Client: What surface does this minibinder cover on its target, a Streptomyces acyl carrier protein?

Target: MDVIEERVTGILSGQFKLKKEIITPEVTFQNLSFDSLVLIELSLVLEKEFQVVIEEGDLTDQLTVRELAELLTDKGAVA

Starting binder: SVQMQIQRTKDDILALHSDLIAVTKMIKEAKRKGDPQRYIRDLEAEADDLRDAILELLPILYALQAQ

In silico complex, binder last:
Amino acid sequence: MDVIEERVTGILSGQFKLKKEIITPEVTFQNLSFDSLVLIELSLVLEKEFQVVIEEGDLTDQLTVRELAELLTDKGAVA
Amino acid sequence: SVQMQIQRTKDDILALHSDLIAVTKMIKEAKRKGDPQRYIRDLEAEADDLRDAILELLPILYALQAQ
Repeated sequence: MDVIEERVTGILSGQFKLKKEIITPEVTFQNLSFDSLVLIELSLVLEKEFQVVIEEGDLTDQLTVRELAELLTDKGAVA
Repeated sequence: SVQMQIQRTKDDILALHSDLIAVTKMIKEAKRKGDPQRYIRDLEAEADDLRDAILELLPILYALQAQ
């Protein structure tokens, strides 16, 4: 697990109250039961944490945790 | 009622988020066009205000839902 994946996992467990056992790189946000309001919250938290801009359509419930970490890296997020 | 307050707060968050999307698109276009940096900074400040407003409302919504 890369460092950005690890930080995303920490945000999900710490701020979104998910048990770390269900947070795998392959899990989708749909499987984590994220609705549209929770995805909005997540996007804002990630923008602040990683100093990136998350655009409309970037963060959907079909994205996996690994794909989110890849998206953040592509937008210039650093560990 | 609490239920009406919950729905109103959800609607407010969604409206602010729609505004944030619009302002973010304006920032992207302004940067592409080479618009003055002061104009871009003003738009970025507006986007930050919208982000702060949403993040302020979310814990209020969660507190209402916990009642």

Consultant: It covers a helix and the following loop, where the target's hydrophobic L37, I40 and L44 lie among acidic E41, E47, E55 and E56. The 67-residue binder meets them with two helices. All structures and binding outcomes here come from computation, with no experimental measurement behind them. Each mutant is compared with the parent sequence, meaning the best binder so far.

Client: What does Q65E do, in the binder's second helix?

Consultant: Predicted binding is essentially unchanged. Neither glutamine nor glutamate makes a lasting contact with the target here, and the change is not kept.

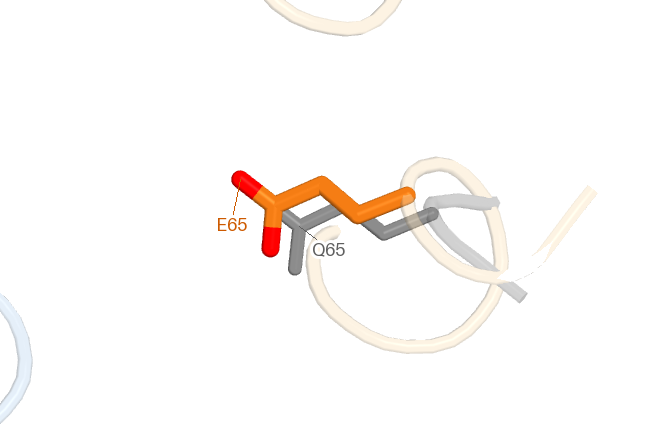
Q65E, with the old side chain gray and the new one orange; target residues, otherwise blue, are too distant to appear. Here and below, any dashes link polar atoms that lie close in one sampled model; the discussion ignores those that don't recur across predictions.

Client: And H17I, in the first helix?

Consultant: It ranks far worse. Histidine rests against target I40, while the isoleucine mutant cannot be placed reliably. A hydrophobic partner apparently does not make every hydrophobic side chain suitable.

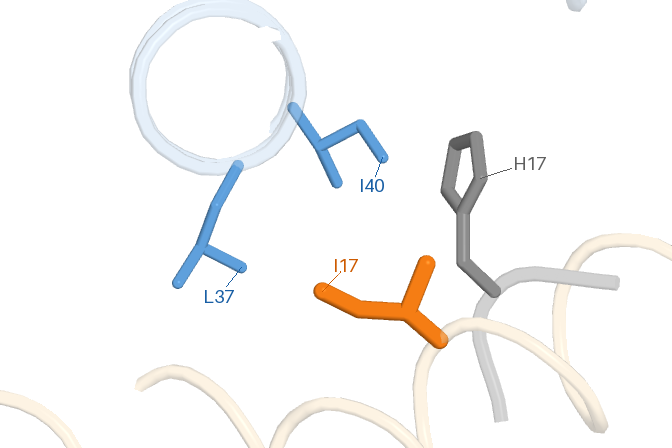
H17I with target L37 and I40.

Client: How does L58K fare in the second helix?

Consultant: The modelled interface deteriorates sharply. Leucine lies against target E41, and with lysine the binding arrangement becomes uncertain. Although lysine could in principle pair with glutamate, nonpolar packing seems to matter more here.

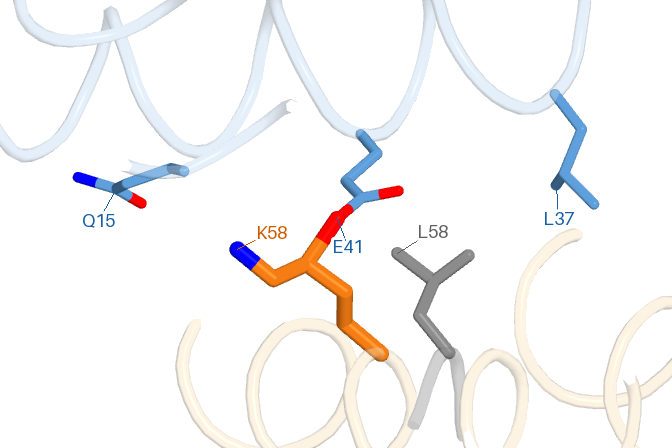
L58K with target Q15, L37 and E41.

Client: What about R51Y, on the same helix?

Consultant: Predicted binding is greatly reduced. Arginine lies along target L44 and forms a salt bridge with target E47. Tyrosine has no positive charge for that pairing, and no dependable complex emerges.

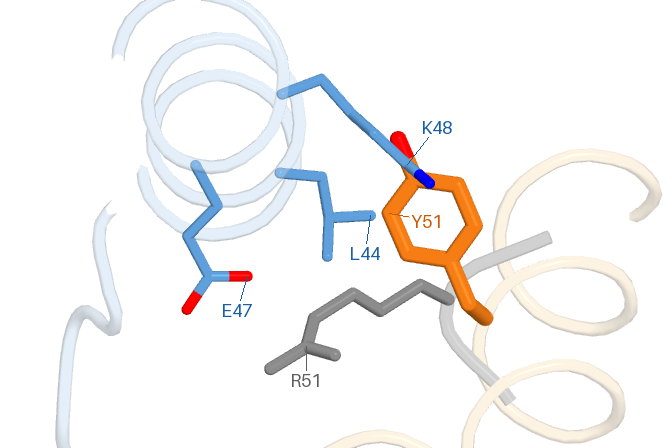
R51Y with target L44, E47 and K48.

Client: And R51W?

Consultant: This mutant also ranks far worse. Arginine's contacts with target L44 and E47 give way to an uncertain placement, perhaps because a large, rigid ring fits poorly where a flexible chain lay.

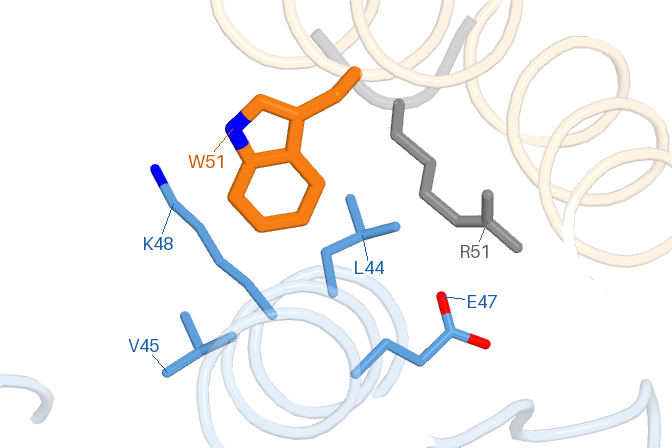
R51W with target L44, V45, E47 and K48.

Client: What happens with I21D, in the first helix?

Consultant: It is far inferior by the score. Isoleucine touches E56 in the target's loop. Aspartate still touches it, but brings two negative charges together, so repulsion is the likely cost.

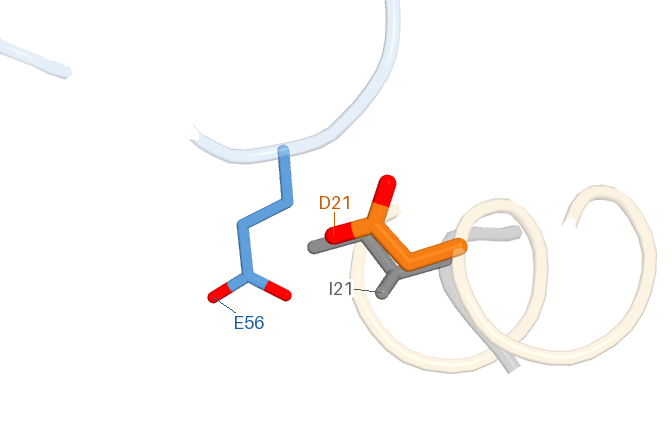
I21D with target E56.

Client: How about I13E, earlier in that helix?

Consultant: Predicted binding is strongly reduced. Isoleucine sits against target L37, whereas the glutamate mutant has no trustworthy placement. Taking a charge out of water to put it beside leucine is probably unfavorable.

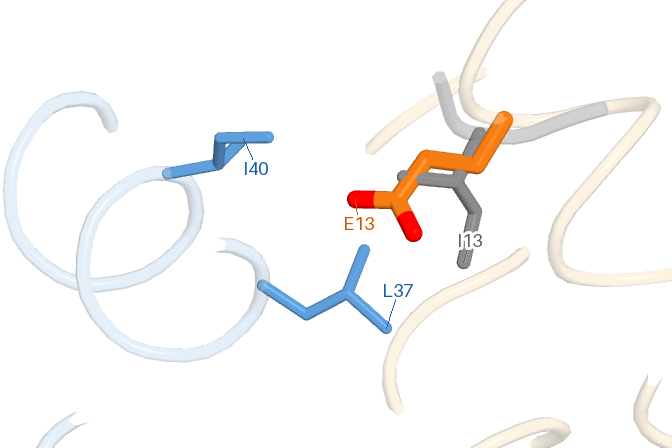
I13E laid onto the parent sequence's pose, with target L37 and I40.

Client: What does R51Q give?

Consultant: A far worse ranking. Glutamine is flexible and polar, but cannot reproduce arginine's salt bridge with target E47. The complex is too uncertain to show whether that loss is the cause.

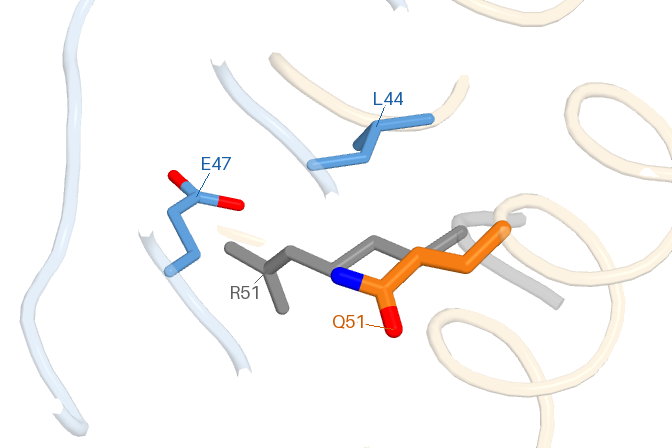
R51Q with target L44 and E47.

Client: And A53D, in the second helix?

Consultant: It ranks about level with the parent sequence. Neither side chain steadily engages the target, which may be why the added charge is tolerated. Alanine stays.

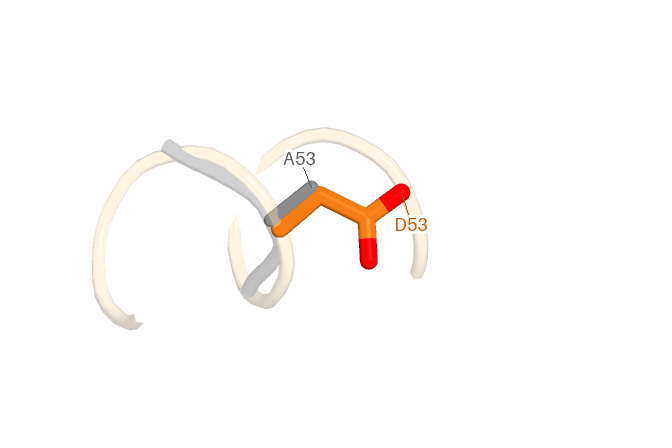
A53D, with no target residue near enough to draw.

Client: How does H17V compare?

Consultant: The modelled interface deteriorates badly. Histidine's contact with target I40 has no reliable counterpart in this mutant. Valine, like isoleucine, branches near the backbone and has no polar group, and either feature could matter.

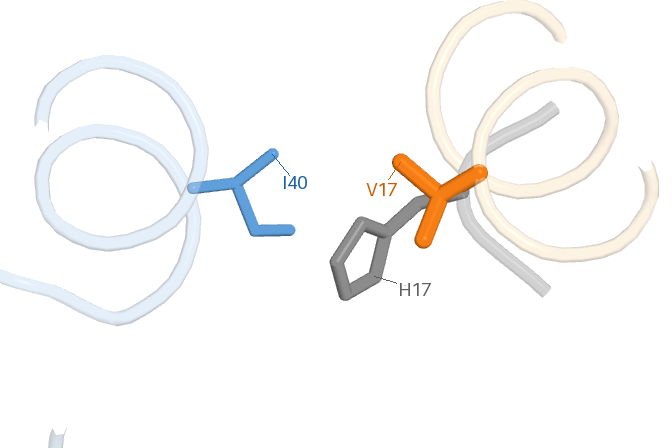
H17V with target I40.

Client: What about L61I, late in the second helix?

Consultant: Predicted binding stays about the same. Both isomers only graze target L37, so moving the branch point seems to matter little. Leucine is retained.

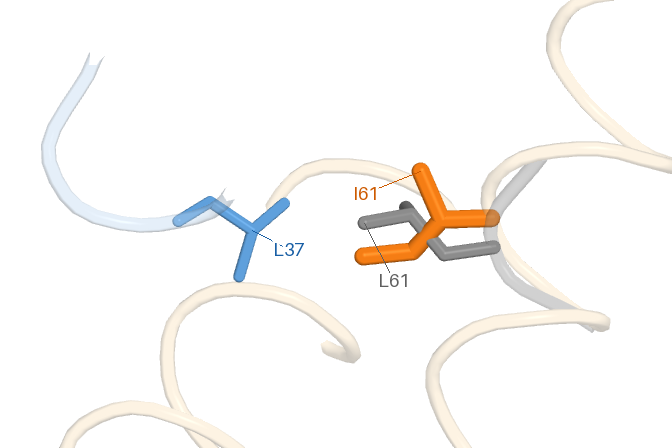
L61I with target L37.

Client: And H17A?

Consultant: By the score it is much inferior. Alanine removes the ring that meets target I40, leaving the binder's placement unresolved. Since a small, unbranched residue also fares poorly, branching alone cannot explain this position.

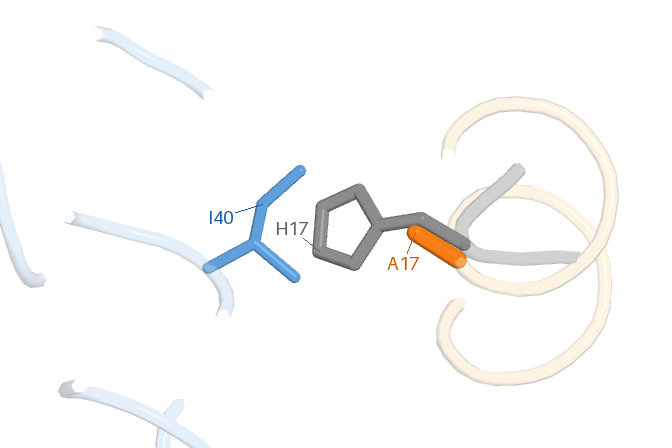
H17A with target I40.

Client: What comes of H17E?

Consultant: It ranks worse, though less severely than the isoleucine, valine and alanine mutants. Glutamate preserves the contact with target I40, suggesting that a longer, polar side chain partly substitutes for histidine. Histidine stays.

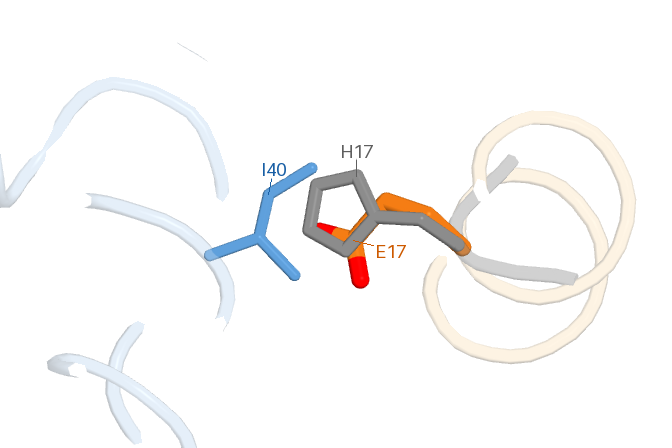
H17E with target I40.

Client: How does I13V do?

Consultant: Predicted binding is about unchanged. Valine keeps isoleucine's hydrophobic contact with target L37, and elsewhere binder D52 gains a salt bridge with target K48. The starting design remains the parent sequence.

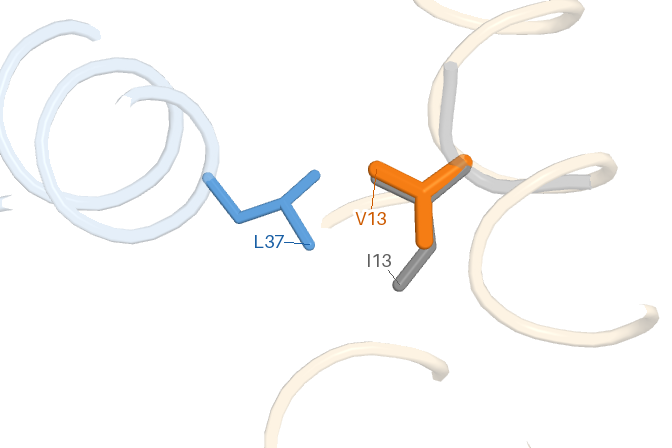
I13V with target L37.

Client: And R51S?

Consultant: The modelled interface improves, and this becomes the parent sequence. Serine gives up the salt bridge with target E47 and only brushes target L44 and K48. Meanwhile, target K48 gains a salt bridge from binder D52 and packing from binder L55, while binder I13 loses its contact with target L37.

A small residue may let its neighbors settle against the target in a way that tyrosine, tryptophan and glutamine do not. The new bridge alone is a doubtful explanation, since it also appears with I13V without benefit.

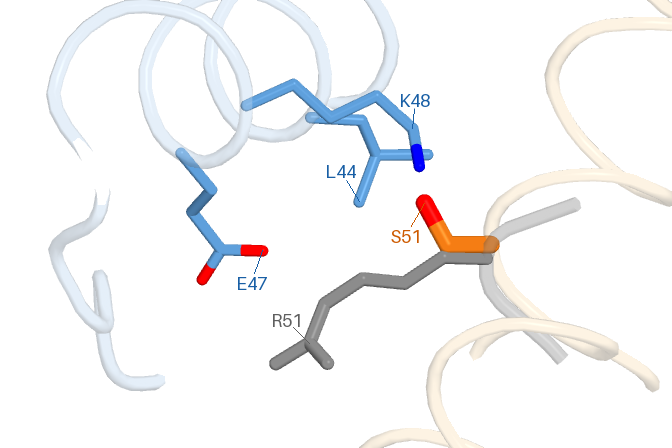
R51S with target L44, E47 and K48.

Client: What does T24R do, in the first helix?

Consultant: Predicted binding is improved. Threonine scarcely reaches target V53, whereas arginine lies against it and forms a salt bridge with target E47. Its length and charge plausibly both help, giving that glutamate a partner again after R51S. Both changes carry forward.

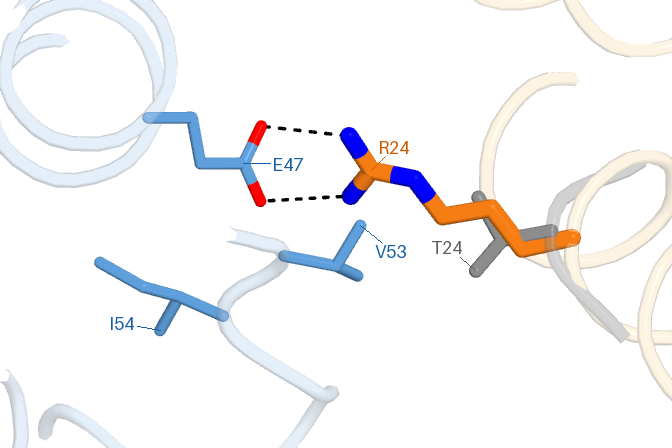
T24R with target E47, V53 and I54.

Client: How about L58F?

Consultant: It ranks far better and joins the parent sequence. Phenylalanine keeps leucine's contact with target E41 and also reaches target L37. The broader ring probably covers more nonpolar surface, including the carbon portion of the glutamate side chain.

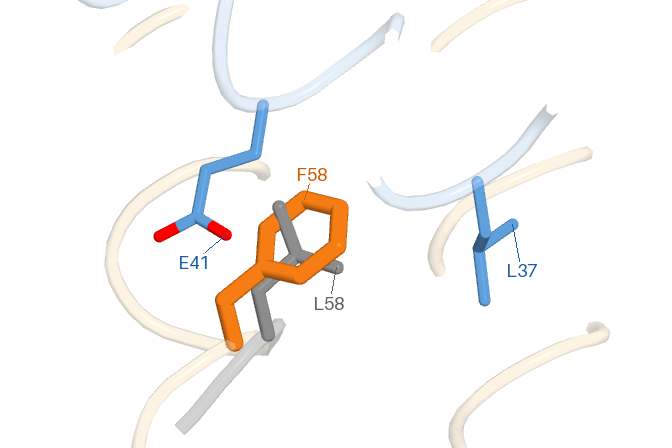
L58F with target L37 and E41.

Client: And I13M?

Consultant: The ranking hardly moves. In the current parent sequence, isoleucine again meets target L37, and methionine does likewise. It seems an equivalent hydrophobic partner, and is not adopted.

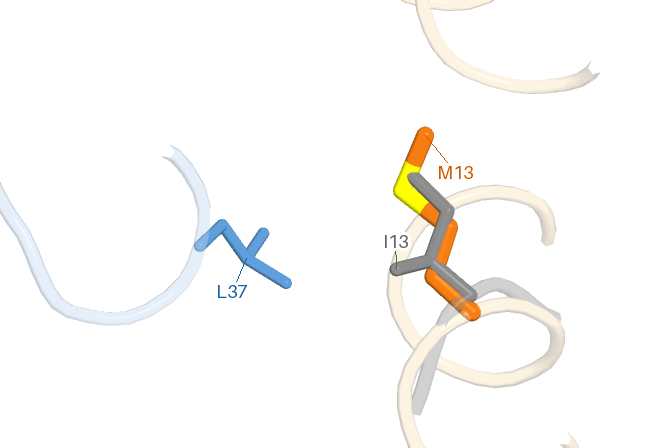
I13M with target L37.

Client: What about its neighbor, L14Q?

Consultant: Predicted binding is effectively unchanged, so leucine stays. Both side chains rest on target L37, suggesting that this position accepts a neutral polar residue that maintains the contact.

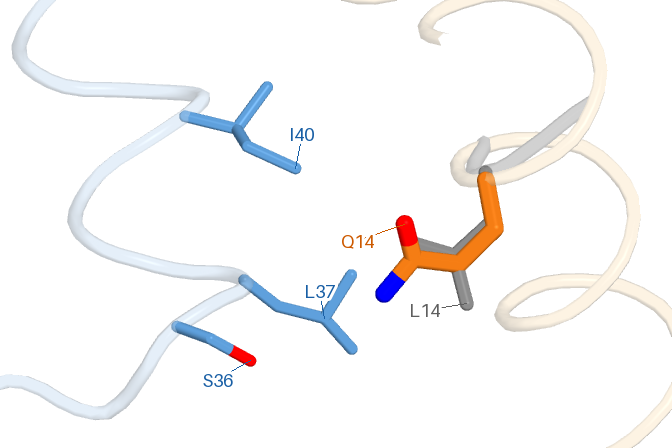
L14Q with target S36, L37 and I40.

Client: Which design is best overall?

Consultant: The one carrying R51S, T24R and L58F. It ranks far better than the start, and its interface is predicted with confidence.

Final binder: SVQMQIQRTKDDILALHSDLIAVRKMIKEAKRKGDPQRYIRDLEAEADDLSDAILELFPILYALQAQ

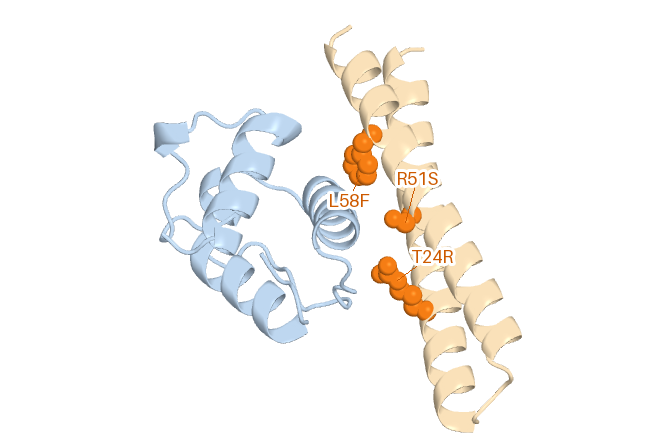
The whole final complex, with the target pale blue, the binder pale orange and the side chains changed by R51S, T24R and L58F as orange spheres.

Client: So what does this target want from a binder?

Consultant: The predictions favor close packing along the target's helix. Binder K10, I13, L14 and F58 gather around target L37, binder H17 meets target I40, and binder I54 and L55 cover target L44. Binder L55, F58 and Y62 lie against target E41, with the tyrosine adding a hydrogen bond. Complementary charges complete the modelled interface: binder R24, K28 and D52 pair with target E47, E55 and K48, respectively.

Among the side chains compared, the binder ranks best with an aromatic ring at 58, a long positive residue at 24, a small serine at 51 and histidine at 17. Position 13 accepts several hydrophobic residues, and the changes at 14, 53, 61 and 65 make little difference. The predictions argue against acidic residues at 13 or 21, lysine at 58, aromatic rings or glutamine at 51, and replacing H17, especially with an aliphatic side chain.